Side-chain requirements of a minibinder against a betaproteobacterial thymidine kinase

The site on thymidine kinase from Betaproteobacteria posed a problem of mixed chemistry. Leucine, alanine and glycine residues lay alongside basic side chains and exposed backbone, so a binder had to cover nonpolar surface without stranding polar groups away from water. Structures and outcomes alike were computed, and statements about binding rested on predicted interface quality rather than experiment.

Target sequence: MAKLFWRYGAMAAGKTLALLGVAHNYERLGRAVLIYTAQLDDRYGEGVVGTRLGLQRPARTFTPQTRFEAADIPEGTACVLFDEAQFLTTPQVRELHRIAVLHGVPVICYGLRTDFQGNGFEGAAALGLLADQIEELKTVCGCGRKASFNVRMDAEGRRVREGEQVSIGGDAQYHAACPYSFYTEQCKP

Starting binder, 63 residues: GPYEEQMKKVVKIYLEMKAKGNIEAIDKFFALIYAMQSDGGYEVDTEENMQAFLDELEEILNN

This is the structural model for those sequences.
Amino acid sequence: MAKLFWRYGAMAAGKTLALLGVAHNYERLGRAVLIYTAQLDDRYGEGVVGTRLGLQRPARTFTPQTRFEAADIPEGTACVLFDEAQFLTTPQVRELHRIAVLHGVPVICYGLRTDFQGNGFEGAAALGLLADQIEELKTVCGCGRKASFNVRMDAEGRRVREGEQVSIGGDAQYHAACPYSFYTEQCKP
Amino acid sequence: GPYEEQMKKVVKIYLEMKAKGNIEAIDKFFALIYAMQSDGGYEVDTEENMQAFLDELEEILNN
Repeated sequence: MAKLFWRYGAMAAGKTLALLGVAHNYERLGRAVLIYTAQLDDRYGEGVVGTRLGLQRPARTFTPQTRFEAADIPEGTACVLFDEAQFLTTPQVRELHRIAVLHGVPVICYGLRTDFQGNGFEGAAALGLLADQIEELKTVCGCGRKASFNVRMDAEGRRVREGEQVSIGGDAQYHAACPYSFYTEQCKP
Repeated sequence: GPYEEQMKKVVKIYLEMKAKGNIEAIDKFFALIYAMQSDGGYEVDTEENMQAFLDELEEILNN
């Protein structure tokens, strides 16, 4: 039985590599995947996963208005992969769950659980409630402790605690942080 | 931080494997990425362990 998966992590590169690893595993066996990412920042251009890290994978984009129906999945698709899944709406997560359960195609969602301020995302909350399997992608803080938060740094390497949930313009730096480092300004060695 | 910079090196190694078209190296690469991200897998919790991880990836790339 196909499942809805939620895989969250604190570091963008790790989530992207995990997604690409699943795609590789299917494709090396001649099986096709379908990849989506959020249309929130035109800096990535049209649906491309991982551009800022030099990773180039074409993807479809989604917005809060996107509908997900089984008819939109190409015949022969073995798996549907979502990057930036925290930006899905609750109805969209329900649509994806129906696709997994009723159409029999696994749907694997990658994303952030919380933003740099510790606030939630609608899609992450819905996935936390509805996914059939939930996995944290292990990330380590610069202090050696397990990192479960993503913190924002300015150009001078100082902690940014307020601002837009999504940084447009691409100058922000993000680090993985353990809970202690999240609440203190000791978020890197 | 240092772990974020080390992950940039990891991505560069992956891109080089792709440029060479070395499917076996890419298989091993993603097996190590999975181990790094799993509890009880490949630990990268210290600078020494992260360097060992990078050294193993470089060996795969170069062989």

In the starting model, binder helix 1 lay against target M11, A13, L17, L53 and L55. Helix 2 followed the target helix from G14 to R28, and the next loop met target K138. Each round mutated the baseline, meaning the best binder so far.

Round 1. Q37E was predicted to be a large regression from the baseline. Binder Q37 had hydrogen-bonded to the backbone of target G14 and paired main chains with target K138, but the variant could not be placed reliably. Glutamate lacks the amide's hydrogen-bond donor, and its charge may have been costly to bury.

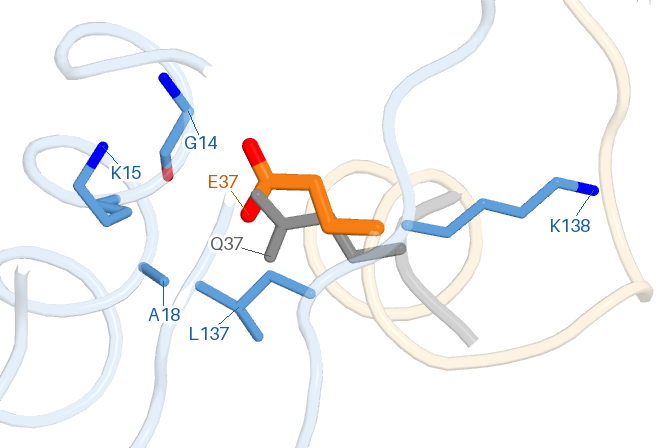
Q37E near target G14 and K138, with the old side chain in gray, the new one in orange and target residues in blue. Each close-up shows one of several predicted models, with close polar atoms joined by dashes; a bond that most other predictions lack is treated as absent in the text.

Round 2. In the presence of V11Y+I26N, modelled binding appeared greatly diminished. Binder V11 had rested against target L17, L53 and L55, and I26 against target H24. No dependable complex emerged. Tyrosine may have crowded the leucines, or asparagine may have supplied too little nonpolar surface.

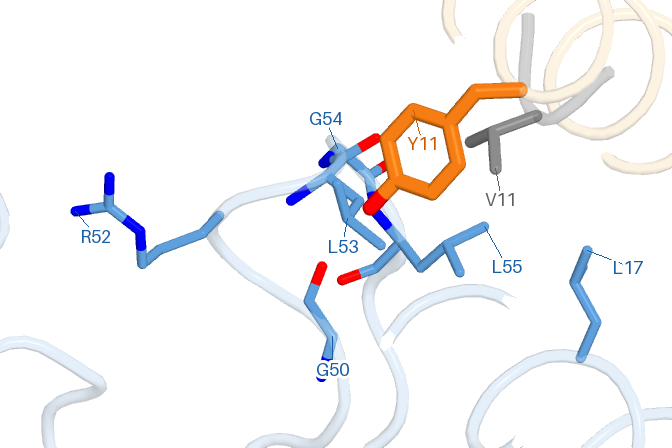
V11Y, laid onto the earlier design's pose, with target L17, L53 and L55.

Round 3. Where Y3A+F30I was made, predicted affinity fell steeply. Binder Y3 had only grazed target V140, whereas F30 had covered target L20, G21 and H24. The variant's position was uncertain. Glycine leaves room on a helix surface for a flat ring, which made F30I the more plausible cause.

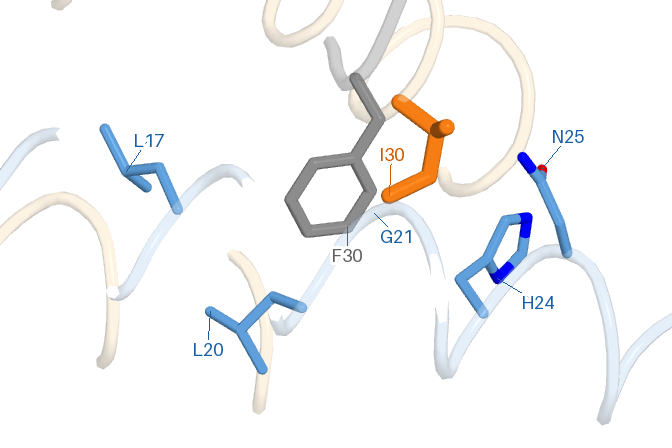
F30I with target L20, G21 and H24.

Round 4. Q37L was likely an improvement in modelled binding and was carried forward. Binder L37 kept the main-chain bond to target K138 and replaced the hydrogen bond to target G14 with packing against G14 and L137. Binder M36 gained a backbone hydrogen bond to target K138, while E4 lost its contacts with target M11, H175 and A176. Nonpolar burial at position 37 apparently outweighed these losses.

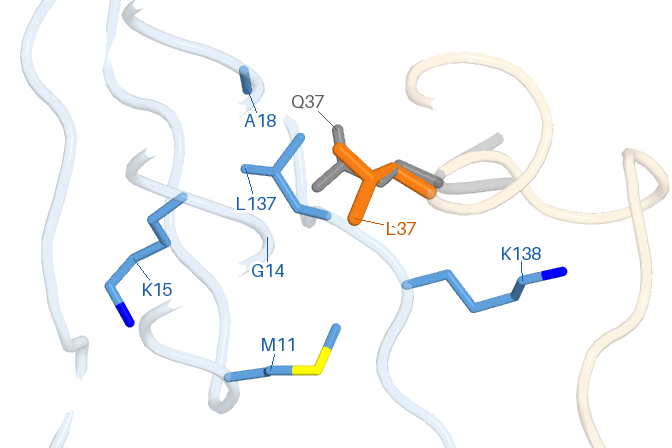
Q37L with target G14, L137 and K138.

Round 5. V11L+I26V lowered predicted affinity sharply relative to the baseline. Binder position 11 kept target L53 but exchanged L55 for L17, and V26 still met target H24. Binder Y3 and L37 even gained contacts, with target C141 and A18 respectively. These changes did not explain so large a loss.

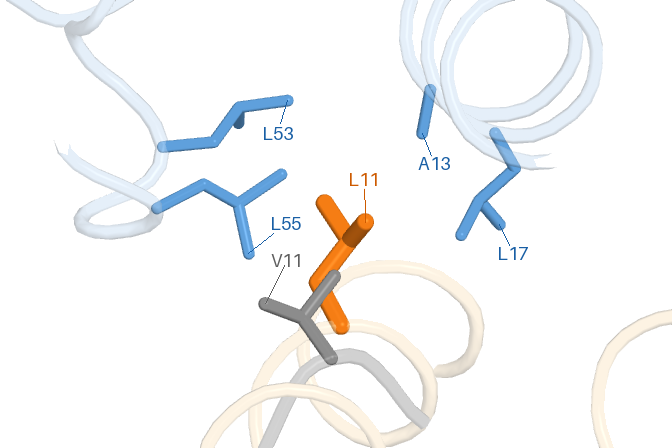
V11L with target L17, L53 and L55.

Round 6. For the F29I variant, binding was expected to be much weaker than the baseline's. Binder F29 had leaned on target L17, and its replacement left no credible binding mode. Since isoleucine is also hydrophobic, the ring's reach or shape probably mattered, at the interface or within the binder's fold.

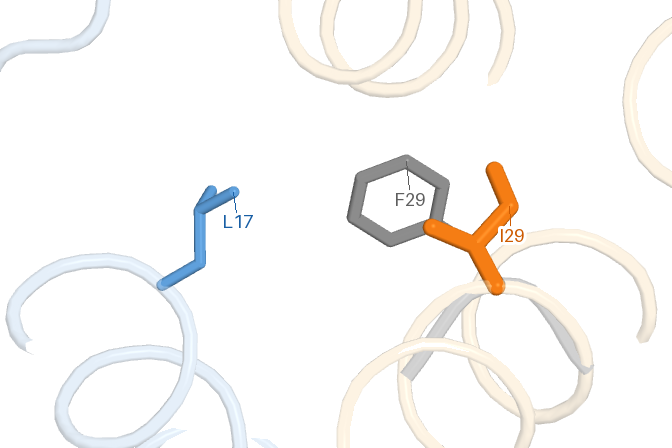
F29I with target L17.

Round 7. G1H+F30H was computed as a large step back from the baseline. Binder G1 had scarcely reached target H175, while F30 had lain across target L20, G21 and H24. The variant was not docked with any certainty. Histidine retains a flat ring but is smaller and more polar, which may have suited this patch poorly, although G1H could have contributed.

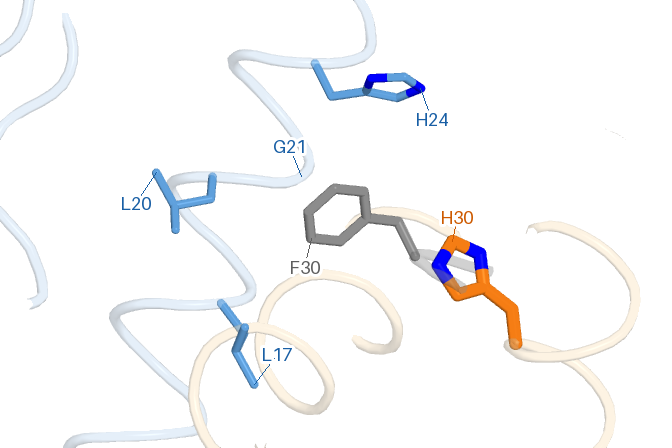
F30H, laid onto the earlier design's pose, with target L20, G21 and H24.

Round 8. With E4L+E43W present, predicted binding appeared much reduced. Binder position 4 stayed marginal, brushing target Y174 before and L53 after. Binder E43 had formed a salt bridge with target K138, whereas W43 found no lasting partner, and the M36 backbone bond to that lysine also disappeared. Loss of the charge pair was the likelier explanation.

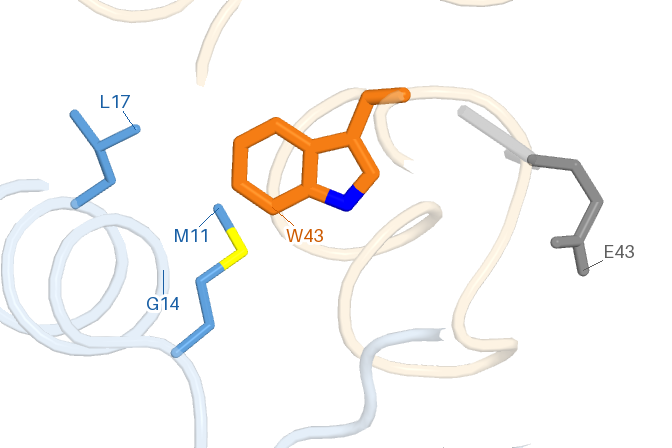
E43W, with the old binder laid onto the new pose, near target M11, G14 and L17.

Round 9. Where L37Q+A52D was introduced, computed affinity dropped markedly. Binder Q37 recovered its hydrogen bond to target G14 at the expense of packing against G14 and L137, and M36 lost its bond to target K138. Binder position 52, in helix 3, had no steady contact in either form. The result mirrored round 4, though aspartate may also have weakened its helix.

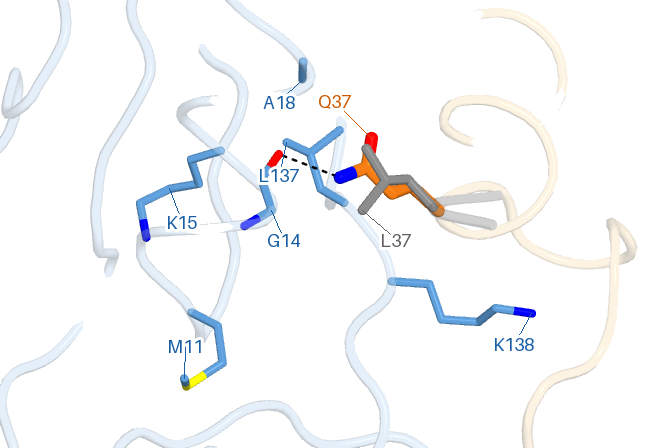
L37Q with target G14, L137 and K138.

Round 10. I26L+Y34F was predicted to be an improvement and became the baseline. Binder L26 touched target H24 as isoleucine had. Binder Y34 had only skimmed target E135, but F34 settled against target A18 and G21, suggesting that removing the hydroxyl let the ring sit on nonpolar surface. Binder E4 regained target H175 and A176, and Y14 reached target L20. Neither mutation was tested alone.

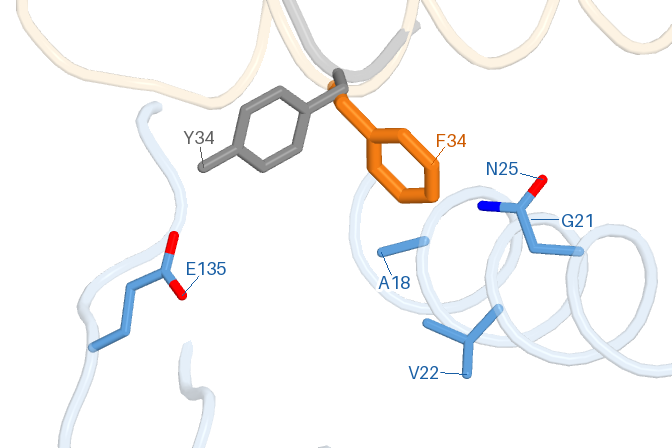
Y34F with target A18, G21 and E135.

Round 11. Y42F+E43K left modelled affinity far below the baseline's. Binder F42 retained a backbone bond to target K138 and added contact with target M11, but K43 lost the salt bridge to K138. Binder V44 and D45 gained contacts while Y3 and E4 lost some. As in round 8, the missing charge pair was a plausible cause, perhaps compounded by repulsion between lysines.

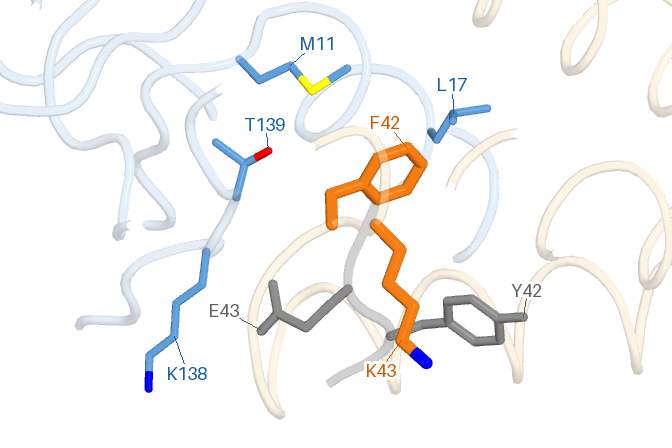
Y42F+E43K, with the old binder laid onto the new pose, near target M11 and K138.

Round 12. For Y3A+L15K, expected binding was on par with that of the baseline, which was retained. Alanine gave up most of binder Y3's packing against target M11 and V140. Binder K15 kept the leucine's contact with target L55, added G54 and hydrogen-bonded to the L53 backbone. The effects may have cancelled, but tolerance of Y3A here pointed further toward F30I as the problem in round 3.

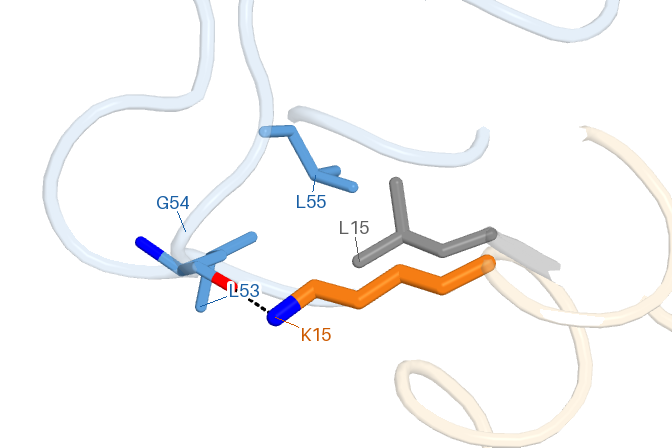
L15K with target L53, G54 and L55.

Round 13. E16K produced essentially no predicted change and was not kept. Neither residue at this helix 1 position engaged the target consistently, which probably explained why reversing the charge mattered little.

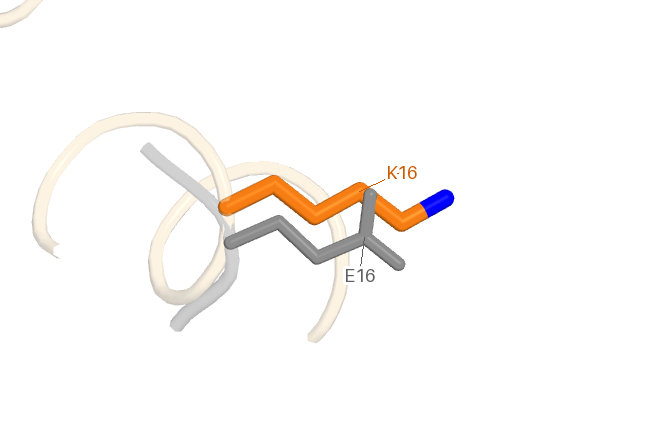
E16K, with no target residue close enough to be drawn.

Round 14. In the presence of I23A+D45Y, computed binding appeared severely weakened. Binder A23 kept target R28 but lost H24. Binder Y45 packed against target V140 and paired backbones with G144, both only grazed by aspartate. However, binder D27 lost packing against target R28, and M36 and S38 lost their backbone bonds to target K138. The new loop contacts may have come at the expense of established ones.

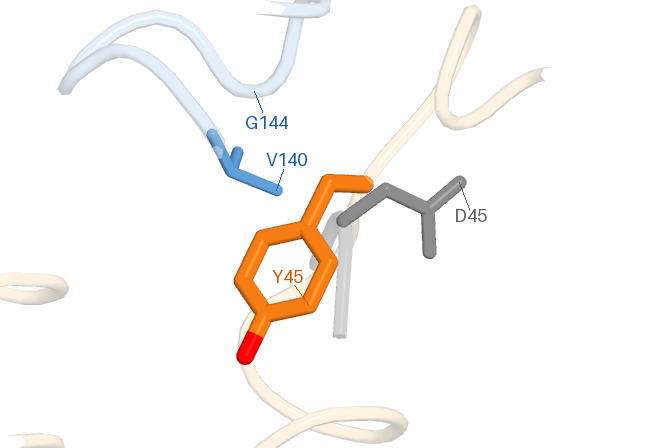
D45Y with target V140 and G144.

Round 15. Where Y3W+F30G was made, predicted affinity declined steeply. Binder Y3 had contacted target M11 and V140, and F30 target L20, G21 and H24, but the variant had no trustworthy placement. Glycine removes the side chain and destabilizes helices, so F30G was the stronger suspect, although the tryptophan's bulk was not ruled out.

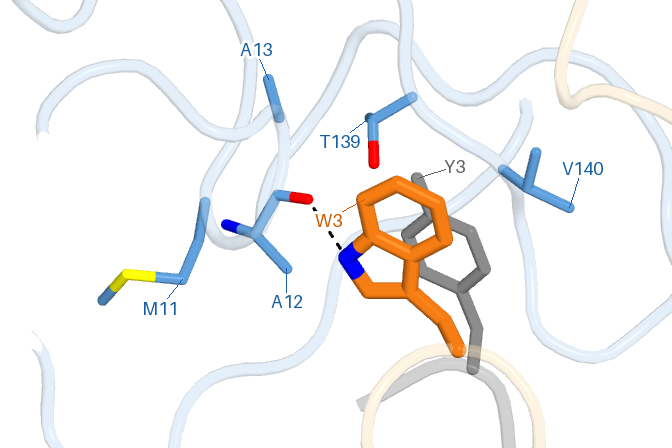
Y3W with target M11, T139 and V140.

Round 16. Q6F+M17I was likely a gain in modelled affinity, and both mutations were kept. Neither helix 1 position made steady target contact before or after. Elsewhere, binder Y14 gained target L17 and F34 gained target V22, while I23 lost target H24. An indirect effect on helix packing was possible, but the contacts offered no direct explanation.

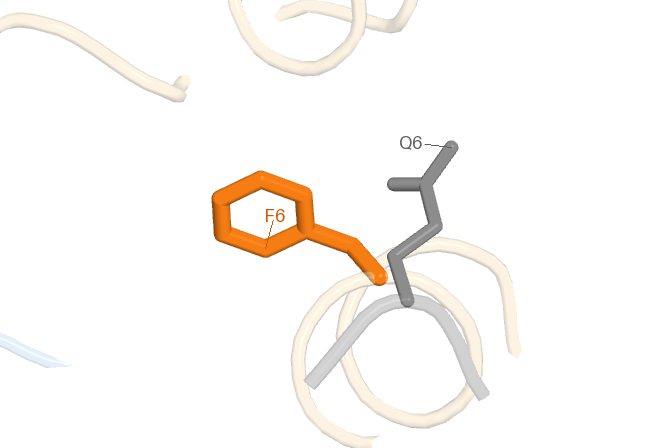
Q6F, with no target residue near enough to be drawn.

Round 17. F30L lowered predicted affinity relative to the baseline. Binder L30 held target G21 and H24 but no longer reached L20. Binder V11 gained target L53, but I23, F29 and M36 lost their contacts with target R28, L17 and K138, respectively. This single mutation suggested that the phenyl ring spanned the patch better than an aliphatic side chain.

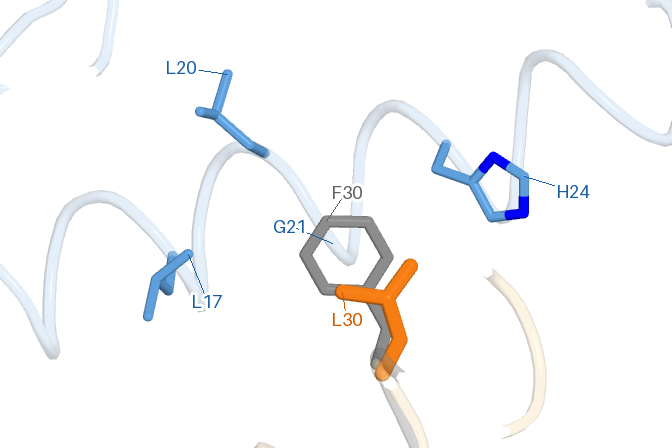
F30L with target L20, G21 and H24.

The best design came from round 16 and carried Q6F+M17I+I26L+Y34F+Q37L. Its interface was modelled confidently, and its predicted binding was far better than the starting binder's.

Final binder: GPYEEFMKKVVKIYLEIKAKGNIEALDKFFALIFAMLSDGGYEVDTEENMQAFLDELEEILNN

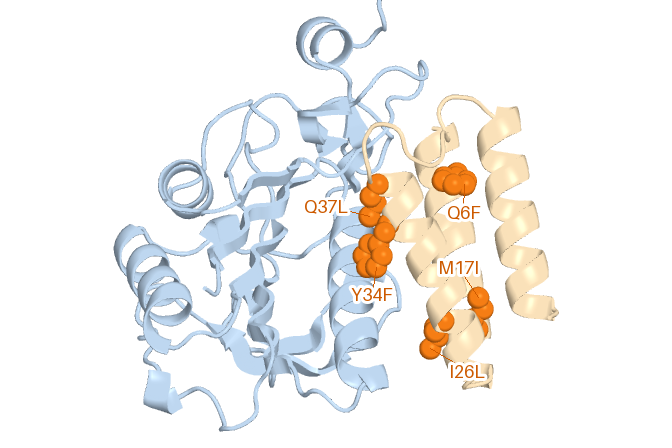
The final complex, with the target in pale blue, the binder in pale orange and side chains that differ from the start as orange spheres.

Overall, the predictions favored a nonpolar face on binder helix 2, with phenylalanine at 29 against target L17, phenylalanine at 30 across target L20, G21 and H24, and leucine at 37 against target G14 and A18. Phenylalanine at 34 and leucine at 26 were favored as a pair. On helix 1, valine was the best residue tried at 11, beside target L55, although its replacements never came alone, and F6 with I17 helped without steady target contact. Acidic residues flanked the nonpolar face: binder D27, never mutated, paired with target R28, and E43 with target K138, which also made backbone hydrogen bonds with binder residues 36, 37, 38 and 42. The predictions argued against polar or charged residues at 37, smaller side chains at 29 and 30 and, less certainly, added bulk at 11, loss of the acid at 43, and loop contacts gained at the cost of those to target K138.